# Nanobody substitutions against a Psychrilyobacter SelT/SelW/SelH family protein

Target, a SelT/SelW/SelH family protein from an unclassified Psychrilyobacter: MKPVLSIEFCISCGYEKRALTLMETFVRLYKNDVSSFNLIPSSGGAFEIKFEDLLIFSKRSEDRFPITEELLRTLDEKIRDKK

Starting nanobody, numbered sequentially rather than by an antibody scheme: EVQLVESGGGLVQAGGSLRLSCAASGFTVSDNMMYWYRQAPGKEREWVAAINSRGDTAYADSVKGRFTISRDNSKNTVYLQMNSLKPEDTAVYYCNVKLRISPGYYEDYWGQGTQVTVSS

Modelled complex:
């Protein structure tokens, strides 16, 4: 079964545009590798990126937003290793 | 032996265009995600564009609508068409690939870079 790619983001913080922009890139690049793309409303300054059950980026941990490129490099590996 | 050789850089006036080339050997470009990065003096290297094995592309916000990544599989070469160039695009441009050596183990390969200078 193809993996799930999700972005959990803080609604009250106004992160929806960041989440949508990042998700657009994910959909463009991974539409044939992923079973679903989930946007998950959350709170507490969240901006958390998961591939299946694996947390590949956590704003809670890093205290910054992800750089698109670091996510692409990590996802490329995870997707290739699943095949 | 893996090699990436960038070319096509130069001096251009703002508003102008350049086309960069990255000739690859030792691996197949179309089997990999290929990247363009750039590094301006005194700044960290930053991502510019990517193209995956299927030909789908992604761009940094600062270059969207102005730059186009493409490839020619018969020449094993990746391109970066840069239009509407601005002085802030001045940098050394690098081609990069992350090759799978074994499951879970990857190595980065970088070209030597090509200088792009945009005068105001």
């Amino acid at each position: 079964m193809k993996p799930v790619l999700s972005i959990e983001f803080c609604i009250s913080c106004g992160y929806e545009k960041r989440a949508l922009t990042l998700m657009e890139t994910f959909v463009r690049l991974y539409k044939n590798d992923v079973s679903s793309f989930n946007l998950i409303p959350s709170s507490g300054g969240a901006f958390e990126i998961k591939f299946e059950d694996l947390l590949i980026f956590s704003k809670r941990s890093e205290d910054r937003f992800p750089i698109t490129e670091e996510l692409l490099r990590t996802l490329d590996e995870k997707i290739r290793d699943k095949k | 032996e893996v090699q990436l050789v960038e070319s096509g850089g130069g001096l251009v006036q703002a508003g102008g265009s350049l086309r960069l080339s990255c000739a690859a050997s030792g691996f197949t470009v179309s089997d990999n995600m290929m990247y363009w990065y750039r590094q301006a003096p005194g700044k960290e290297r930053e991502w510019v564009a990517a193209i995956n094995s299927r030909g789908d592309t992604a761009y940094a916000d600062s270059v969207k609508g102005r730059f186009t990544i493409s490839r020619d599989n018969s020449k094993n070469t990746v391109y970066l068409q840069m239009n509407s160039l601005k002085p802030e695009d001045t940098a050394v441009y690098y081609c990069n690939v992350k090759l799978r050596i074994s499951p879970g183990y990857y190595e980065d390969y970088w070209g030597q870079g090509t200088q792009v200078t945009v005068s105001s």

The site was mostly helical. On one side, the nanobody's CDR2 met target L29 and the loop from K31 to D33. On the other, CDR1, CDR3 and the framework lay along target T68 to D81, where L72 sat among charged residues. All structures and binding effects were computed, not measured.

Substituted residues belong to the nanobody and their contact partners to the target. Each design was built on the baseline, the best sequence up to that point.

## 1. M33I/K98Y/P103R

M33 in CDR1 rested against target L29 and D76. In CDR3, K98 formed a salt bridge with E77 but lay near the positive R73, and P103 grazed D81. Predicted binding was much stronger, and this design became the baseline.

Y98 packed against R73 and hydrogen-bonded to E77, R103 bonded to the D81 backbone, and I33 only brushed D76. Relief of charge repulsion and an extra CDR3 contact may both have helped.

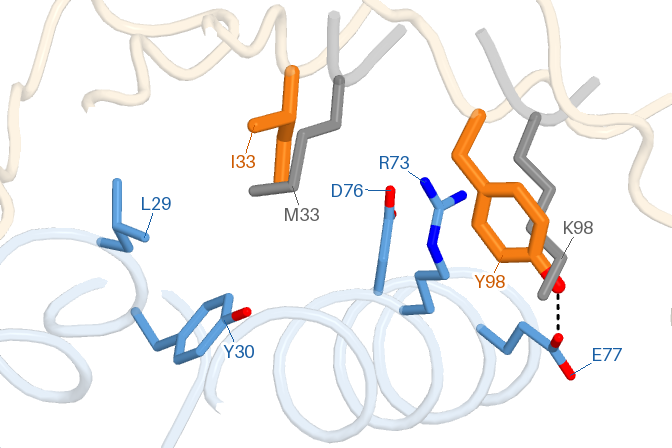
K98Y and M33I near target L29, Y30, R73, D76 and E77, with old side chains gray, new ones orange and target residues blue. The close-ups each come from a single predicted structure, whose polar contacts are dashed; a bond that most other predictions lack is treated as absent in the text.

## 2. A50K/T57S/D108Q

In CDR2, A50 touched target L29 and the T57 backbone bonded to R28, while D108 in CDR3 paired with R73. The combination was predicted to be very harmful.

The nanobody docked differently, with K50 near the target's positive K59 and no stable partner for S57 or Q108. Putting a charge against leucine and removing a salt bridge were both plausible causes.

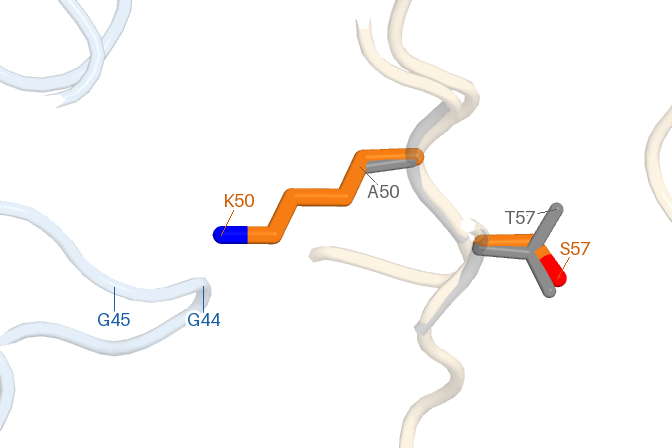
A50K and T57S with target G44 and G45, the old binder superimposed on the new pose.

## 3. N32I/N52M/D56W

Nanobody N32 hydrogen-bonded to target R80, N52 bonded to the L29 backbone, and D56 paired with K31. Predicted binding fell sharply.

I32 lay against R80, M52 against L29 and L72, and W56 against R28 and L29. This added packing apparently could not repay the loss of three polar interactions.

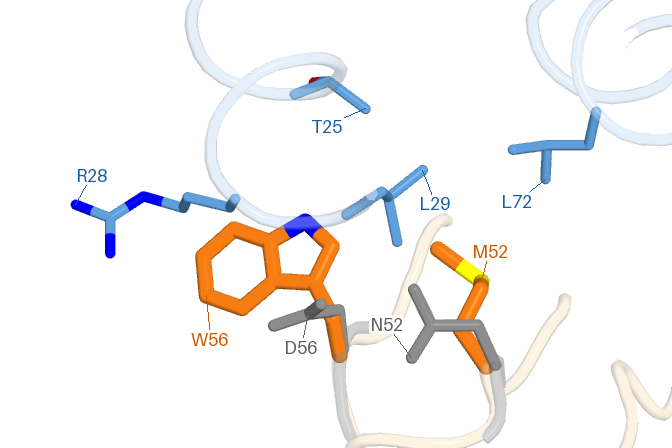
D56W and N52M with target T25, R28, L29 and L72, the old binder superimposed on the new pose.

## 4. I33E/R54S/Y98K

I33 brushed target D76, and Y98 contacted R73, E77 and R80. R54 in CDR2 touched N32, bonded to the L29 backbone and paired with D33, though close to the positive K83. This design had much weaker predicted binding.

In a different pose, E33 lay near the negative E69, K98 lay near R73, and S54 skimmed R18 and T21. The two like-charge pairings may have contributed.

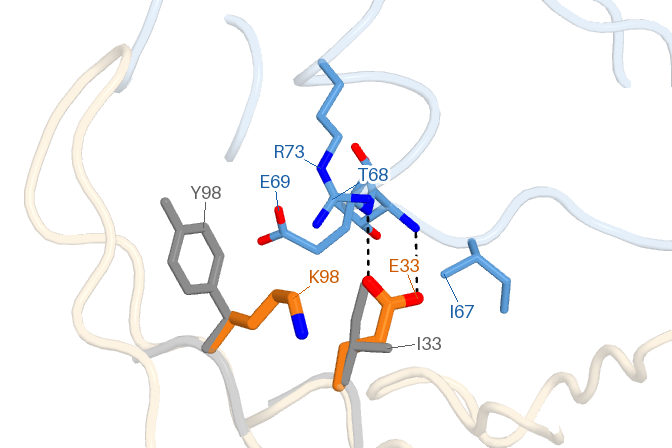
Y98K and I33E with target I67, T68, E69 and R73, the old binder superimposed on the new pose.

## 5. G104D/D108S

The G104 backbone bonded to target D81, and D108 formed a salt bridge with R73. Together the substitutions greatly reduced predicted binding.

D104 found no lasting partner, S108 hardly reached R73, and nanobody R103 let go of D81. An acid probably sat poorly near D81, although the lost salt bridge could also have been responsible.

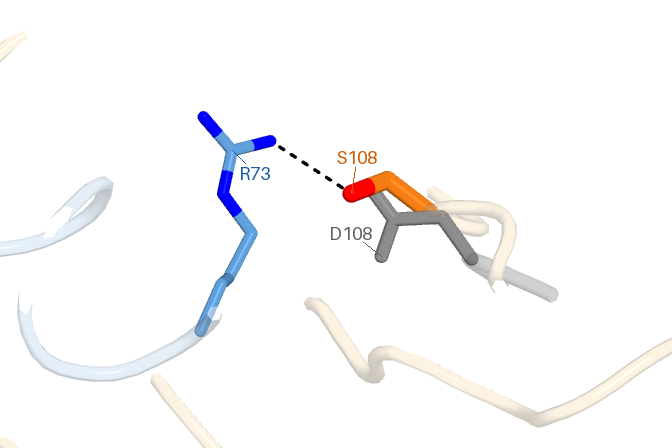
D108S beside target R73.

## 6. R100G

R100 in CDR3 formed a salt bridge with target D81. Glycine here was predicted to be very harmful.

G100 made only a glancing contact with R80. The missing charge pair was the likely cost, perhaps compounded by a more flexible loop.

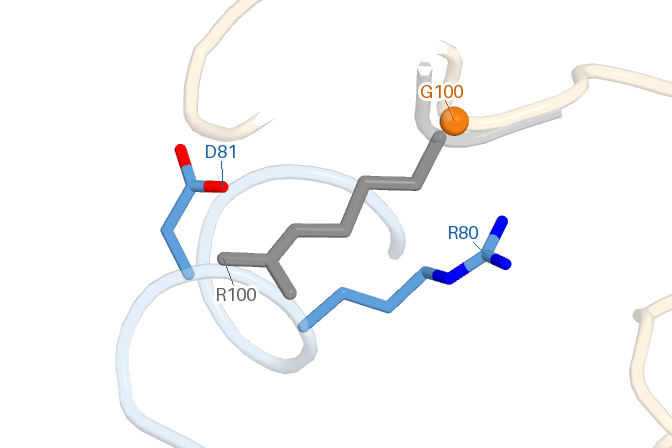
R100G beside target R80 and D81.

## 7. R54S/Y98K

R54 engaged target L29, N32 and D33, while Y98 packed against R73 and E77. Predicted binding was far weaker than the baseline's.

S54 kept only a light touch on target N32. K98 gained a salt bridge with E77 but placed its charge beside R73. Either substitution might have caused the drop.

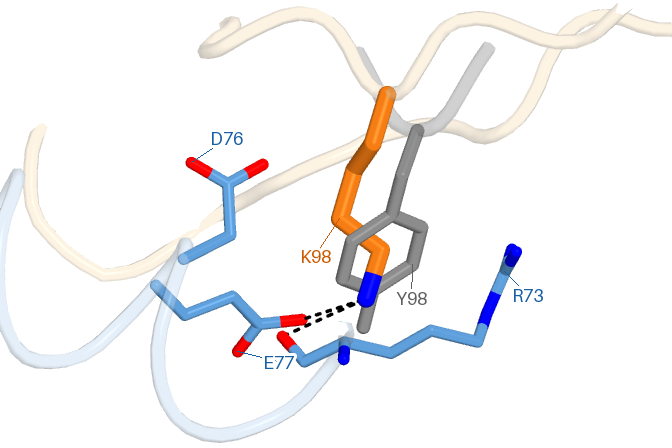
Y98K beside target R73, D76 and E77.

## 8. E107P

E107 in CDR3 had no consistent contact with the target. Proline reduced predicted binding substantially.

P107 had no partner either, but hydrogen bonds from nanobody R54 to target L29 and from nanobody N96 to target R73 disappeared. The effect was presumably indirect, through loop shape.

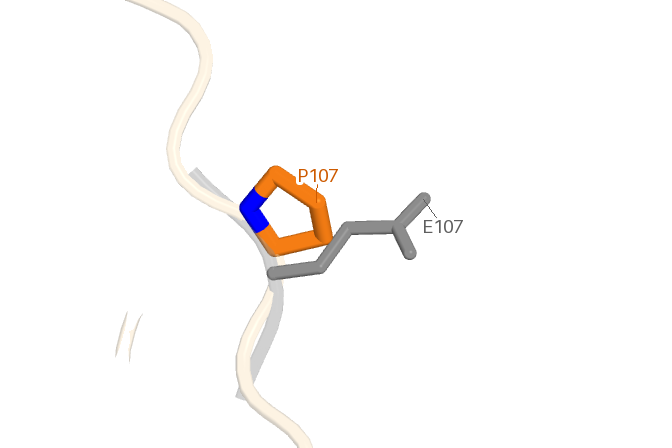
E107P, with no target residue close enough to draw.

## 9. R100N

The baseline's R100 paired with target D81. With asparagine, predicted binding was much weaker.

N100 made no stable contact, and nanobody R103 also lost D81. Together with design 6, this suggested that the position needed arginine's reach or charge, which a short polar group could not supply.

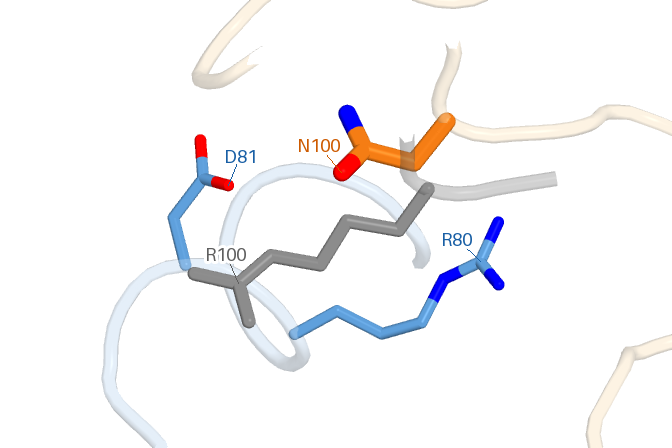
R100N beside target R80 and D81.

## 10. R54S/E107P

R54 contacted target L29, N32 and D33 near K83, whereas E107 had no regular partner. Predicted binding improved, and both substitutions entered the baseline.

S54 hydrogen-bonded to target N32, P107 packed against R80, and nanobody Y35 gained bonds to Y30 and D76. Since E107P alone had been predicted to be harmful, its effect apparently depended on position 54. R54S was never tested alone, so the credit could not be divided.

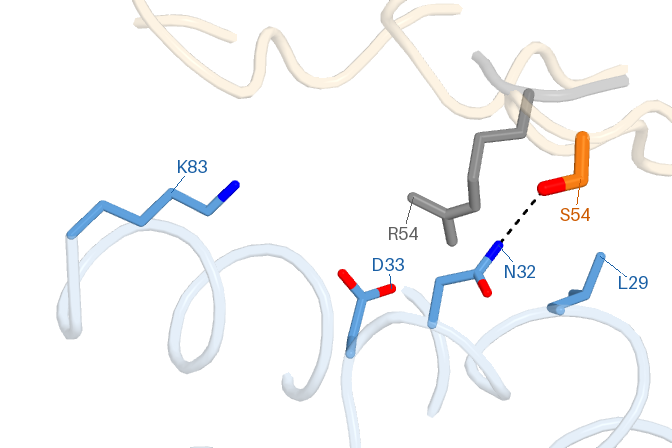
R54S beside target L29, N32, D33 and K83.

## 11. I101L

I101 in CDR3 just reached target R80. Its isomer leucine gave weaker predicted binding, and the baseline stood.

L101 had no persistent contact, and nanobody I33 and Y35 lost target Y30 while other contacts formed. These exchanges did not clearly explain the result.

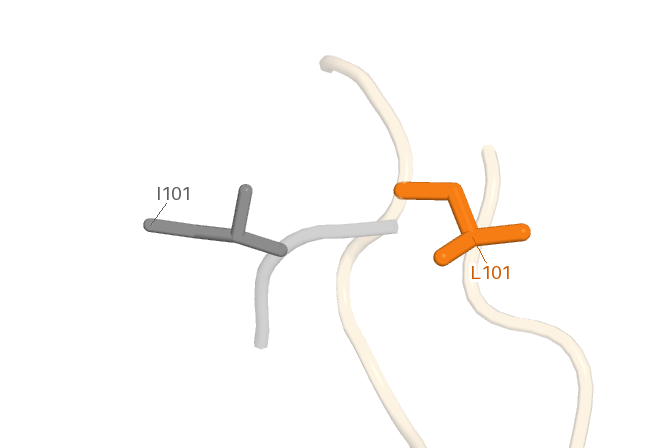
I101L, the old binder superimposed on the new pose, with no target residue close enough to draw.

## 12. N52V/T57D

N52 hydrogen-bonded to the backbone of target R28 and L29, and the T57 backbone bonded to R28. The pair was predicted to be strongly harmful.

D57 added a salt bridge with R28, but V52 could only pack against L29. As in design 3, losing the asparagine's backbone bonding may have mattered, though neither design isolated it.

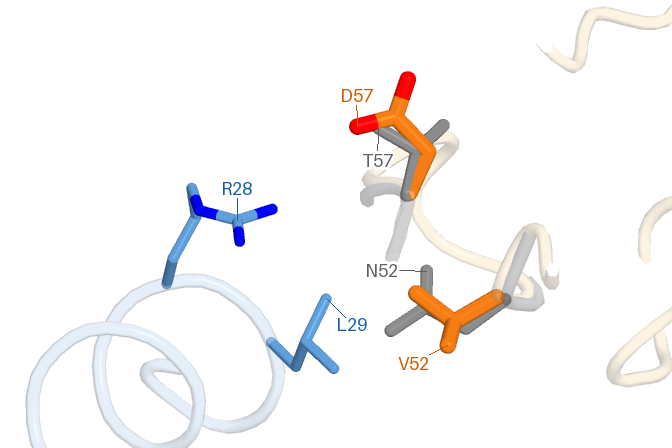
N52V and T57D with target R28 and L29, the old binder superimposed on the new pose.

## 13. Y35F/I101F

Y35 in CDR1 packed against target L72 and D76 and hydrogen-bonded to Y30 and D76, while I101 grazed R80. Predicted binding dropped steeply.

The pose shifted, leaving F35 against L72 and F101 without a stable partner. The missing hydroxyl was a reasonable suspect, but design 11 had shown that position 101 was sensitive too.

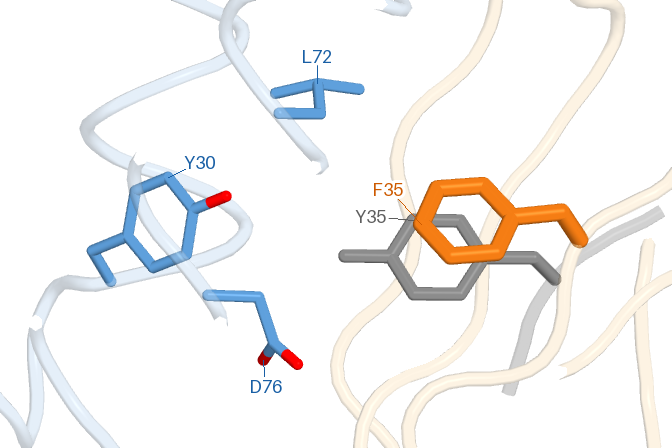
Y35F beside target Y30, L72 and D76.

## 14. A50V

The methyl group of A50 rested on target L29. Valine made predicted binding much weaker.

V50 still touched L29, but the pose moved. There was probably little room for a larger side chain, which would also fit the lysine in design 2.

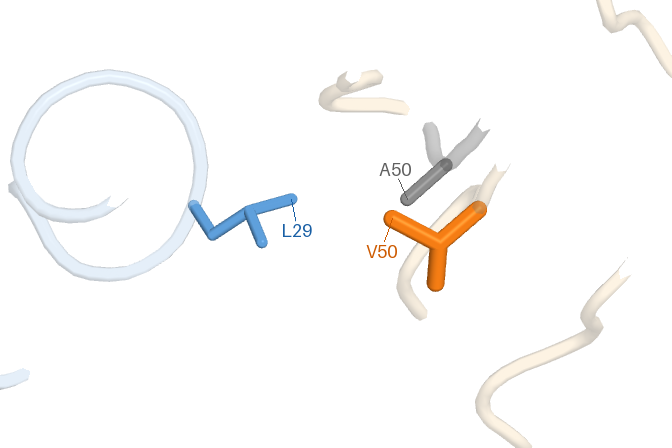
A50V beside target L29.

## 15. Y98K

Y98 lay against target D76, E77 and R80 in this baseline. Restoring lysine on its own was predicted to be very harmful.

K98 recovered the salt bridge with E77, along with its closeness to R73. A neutral ring seemed to suit this patch of mixed charges better, supporting a role for position 98 in designs 1, 4 and 7.

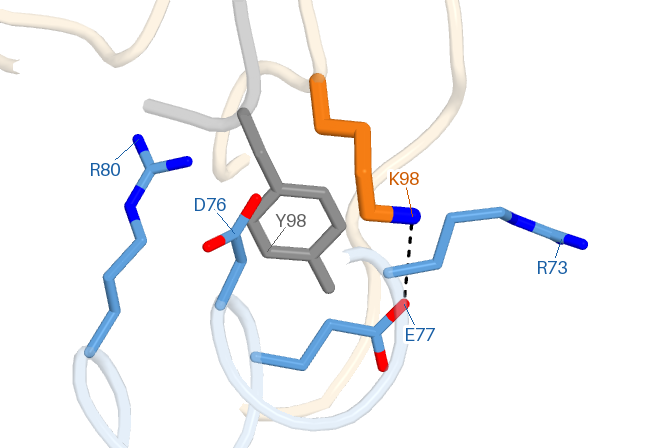
Y98K beside target R73, D76, E77 and R80.

## 16. S54Y

S54 hydrogen-bonded to target N32. Tyrosine was predicted to be helpful and was carried into the baseline.

In a shifted pose, Y54 packed against target N32 and bonded to D33, and nanobody D56 gained a bond to target N32. Tyrosine plausibly restored arginine's reach without bringing a positive charge toward K83. Nanobody I33 and Y35 lost target Y30, so those contacts appeared dispensable.

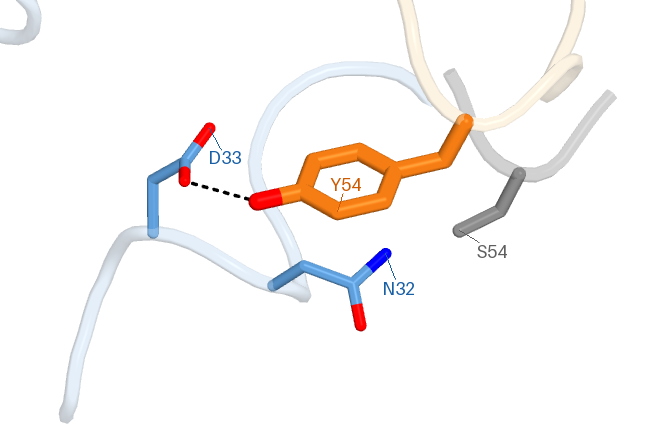
S54Y beside target N32 and D33.

## 17. Y98R

Y98 now packed against target R73 and D76, with its backbone bonded to R80. Predicted binding was greatly reduced with arginine.

R98 paired with E77 and bonded to the R73 backbone, yet sat close to that residue's positive charge. As with lysine, repulsion or the loss of ring packing probably outweighed the salt bridge.

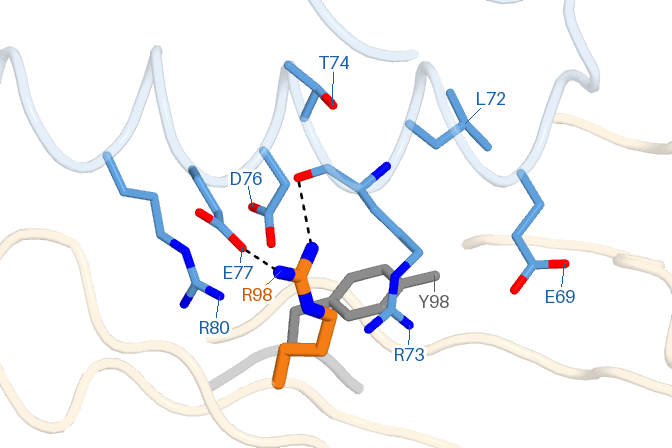
Y98R among target residues including R73, D76, E77 and R80.

## 18. A58K

A58 in CDR2 nestled against target T25, R28 and L29. Lysine left predicted binding far weaker.

No reliable pose emerged, so its contacts were unknown. A long, positive side chain was probably hard to accommodate in a close fit next to R28.

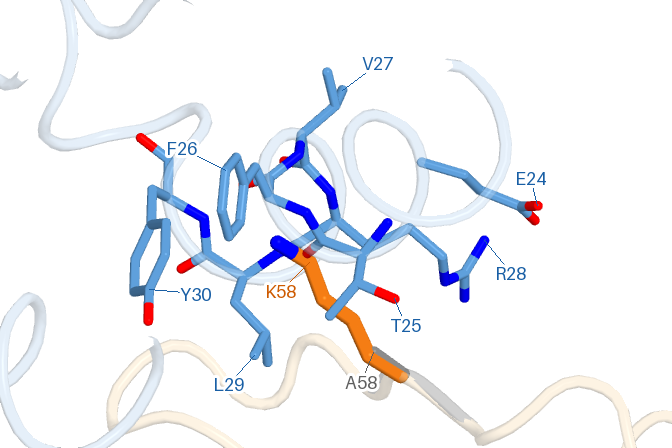
A58K near target T25, R28 and L29, the variant superimposed on the earlier design's pose.

## 19. Y35M/Y54T/G104Y

Y35 contacted target L72 and D76, Y54 contacted N32 and D33, and the G104 backbone bonded to D81. The three substitutions were predicted to be very harmful.

The complex could not be modelled with confidence. Losing two tyrosines or crowding the glycine position might each have contributed.

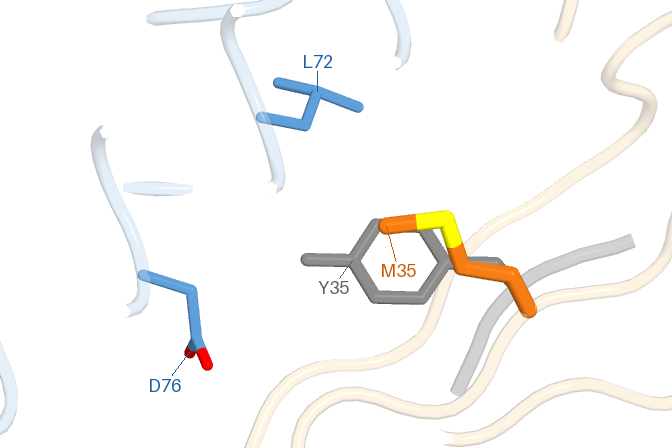
Y35M beside target L72 and D76.

## The best design and what the target favors

Design 16 was best overall, with a confidently modelled interface and much stronger predicted binding than the start. It differed from the starting nanobody by M33I/R54Y/K98Y/P103R/E107P.

Its sequence: EVQLVESGGGLVQAGGSLRLSCAASGFTVSDNIMYWYRQAPGKEREWVAAINSYGDTAYADSVKGRFTISRDNSKNTVYLQMNSLKPEDTAVYYCNVYLRISRGYYPDYWGQGTQVTVSS

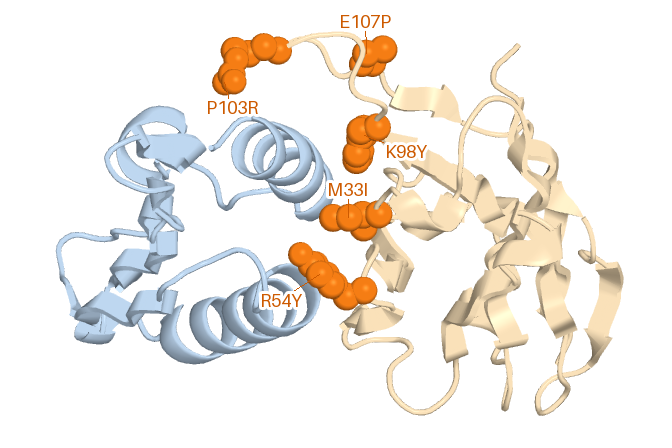
The final complex, with the target pale blue, the binder pale orange and side chains that differ from the start as orange spheres.

Along the target's charged helix, the predictions favored tyrosine at nanobody position 98, against R73 and D76, and arginine at 100, paired with D81. The best design also held D81 through R103, G104 and Y106, paired D108 with R73, and used Y35 to span L72 and D76. Its framework contributed W47 against target T25, T68 and L72, and salt bridges from R45 to E69 and K64 to E24.

Around target L29, the predictions favored small alanines at nanobody positions 50 and 58, and tyrosine at 54 to reach target N32 and D33. Polar N52 and D56, which met the L29 backbone and K31, looked worth keeping, although they were only changed in combinations.

The predictions argued against a positive charge at 98, extra bulk at 50 or 58, and trading polar contacts for hydrophobic packing. They also called for care at 101 and 107, where residues with little target contact still affected the result, and where proline at 107 was favorable only alongside a change at 54.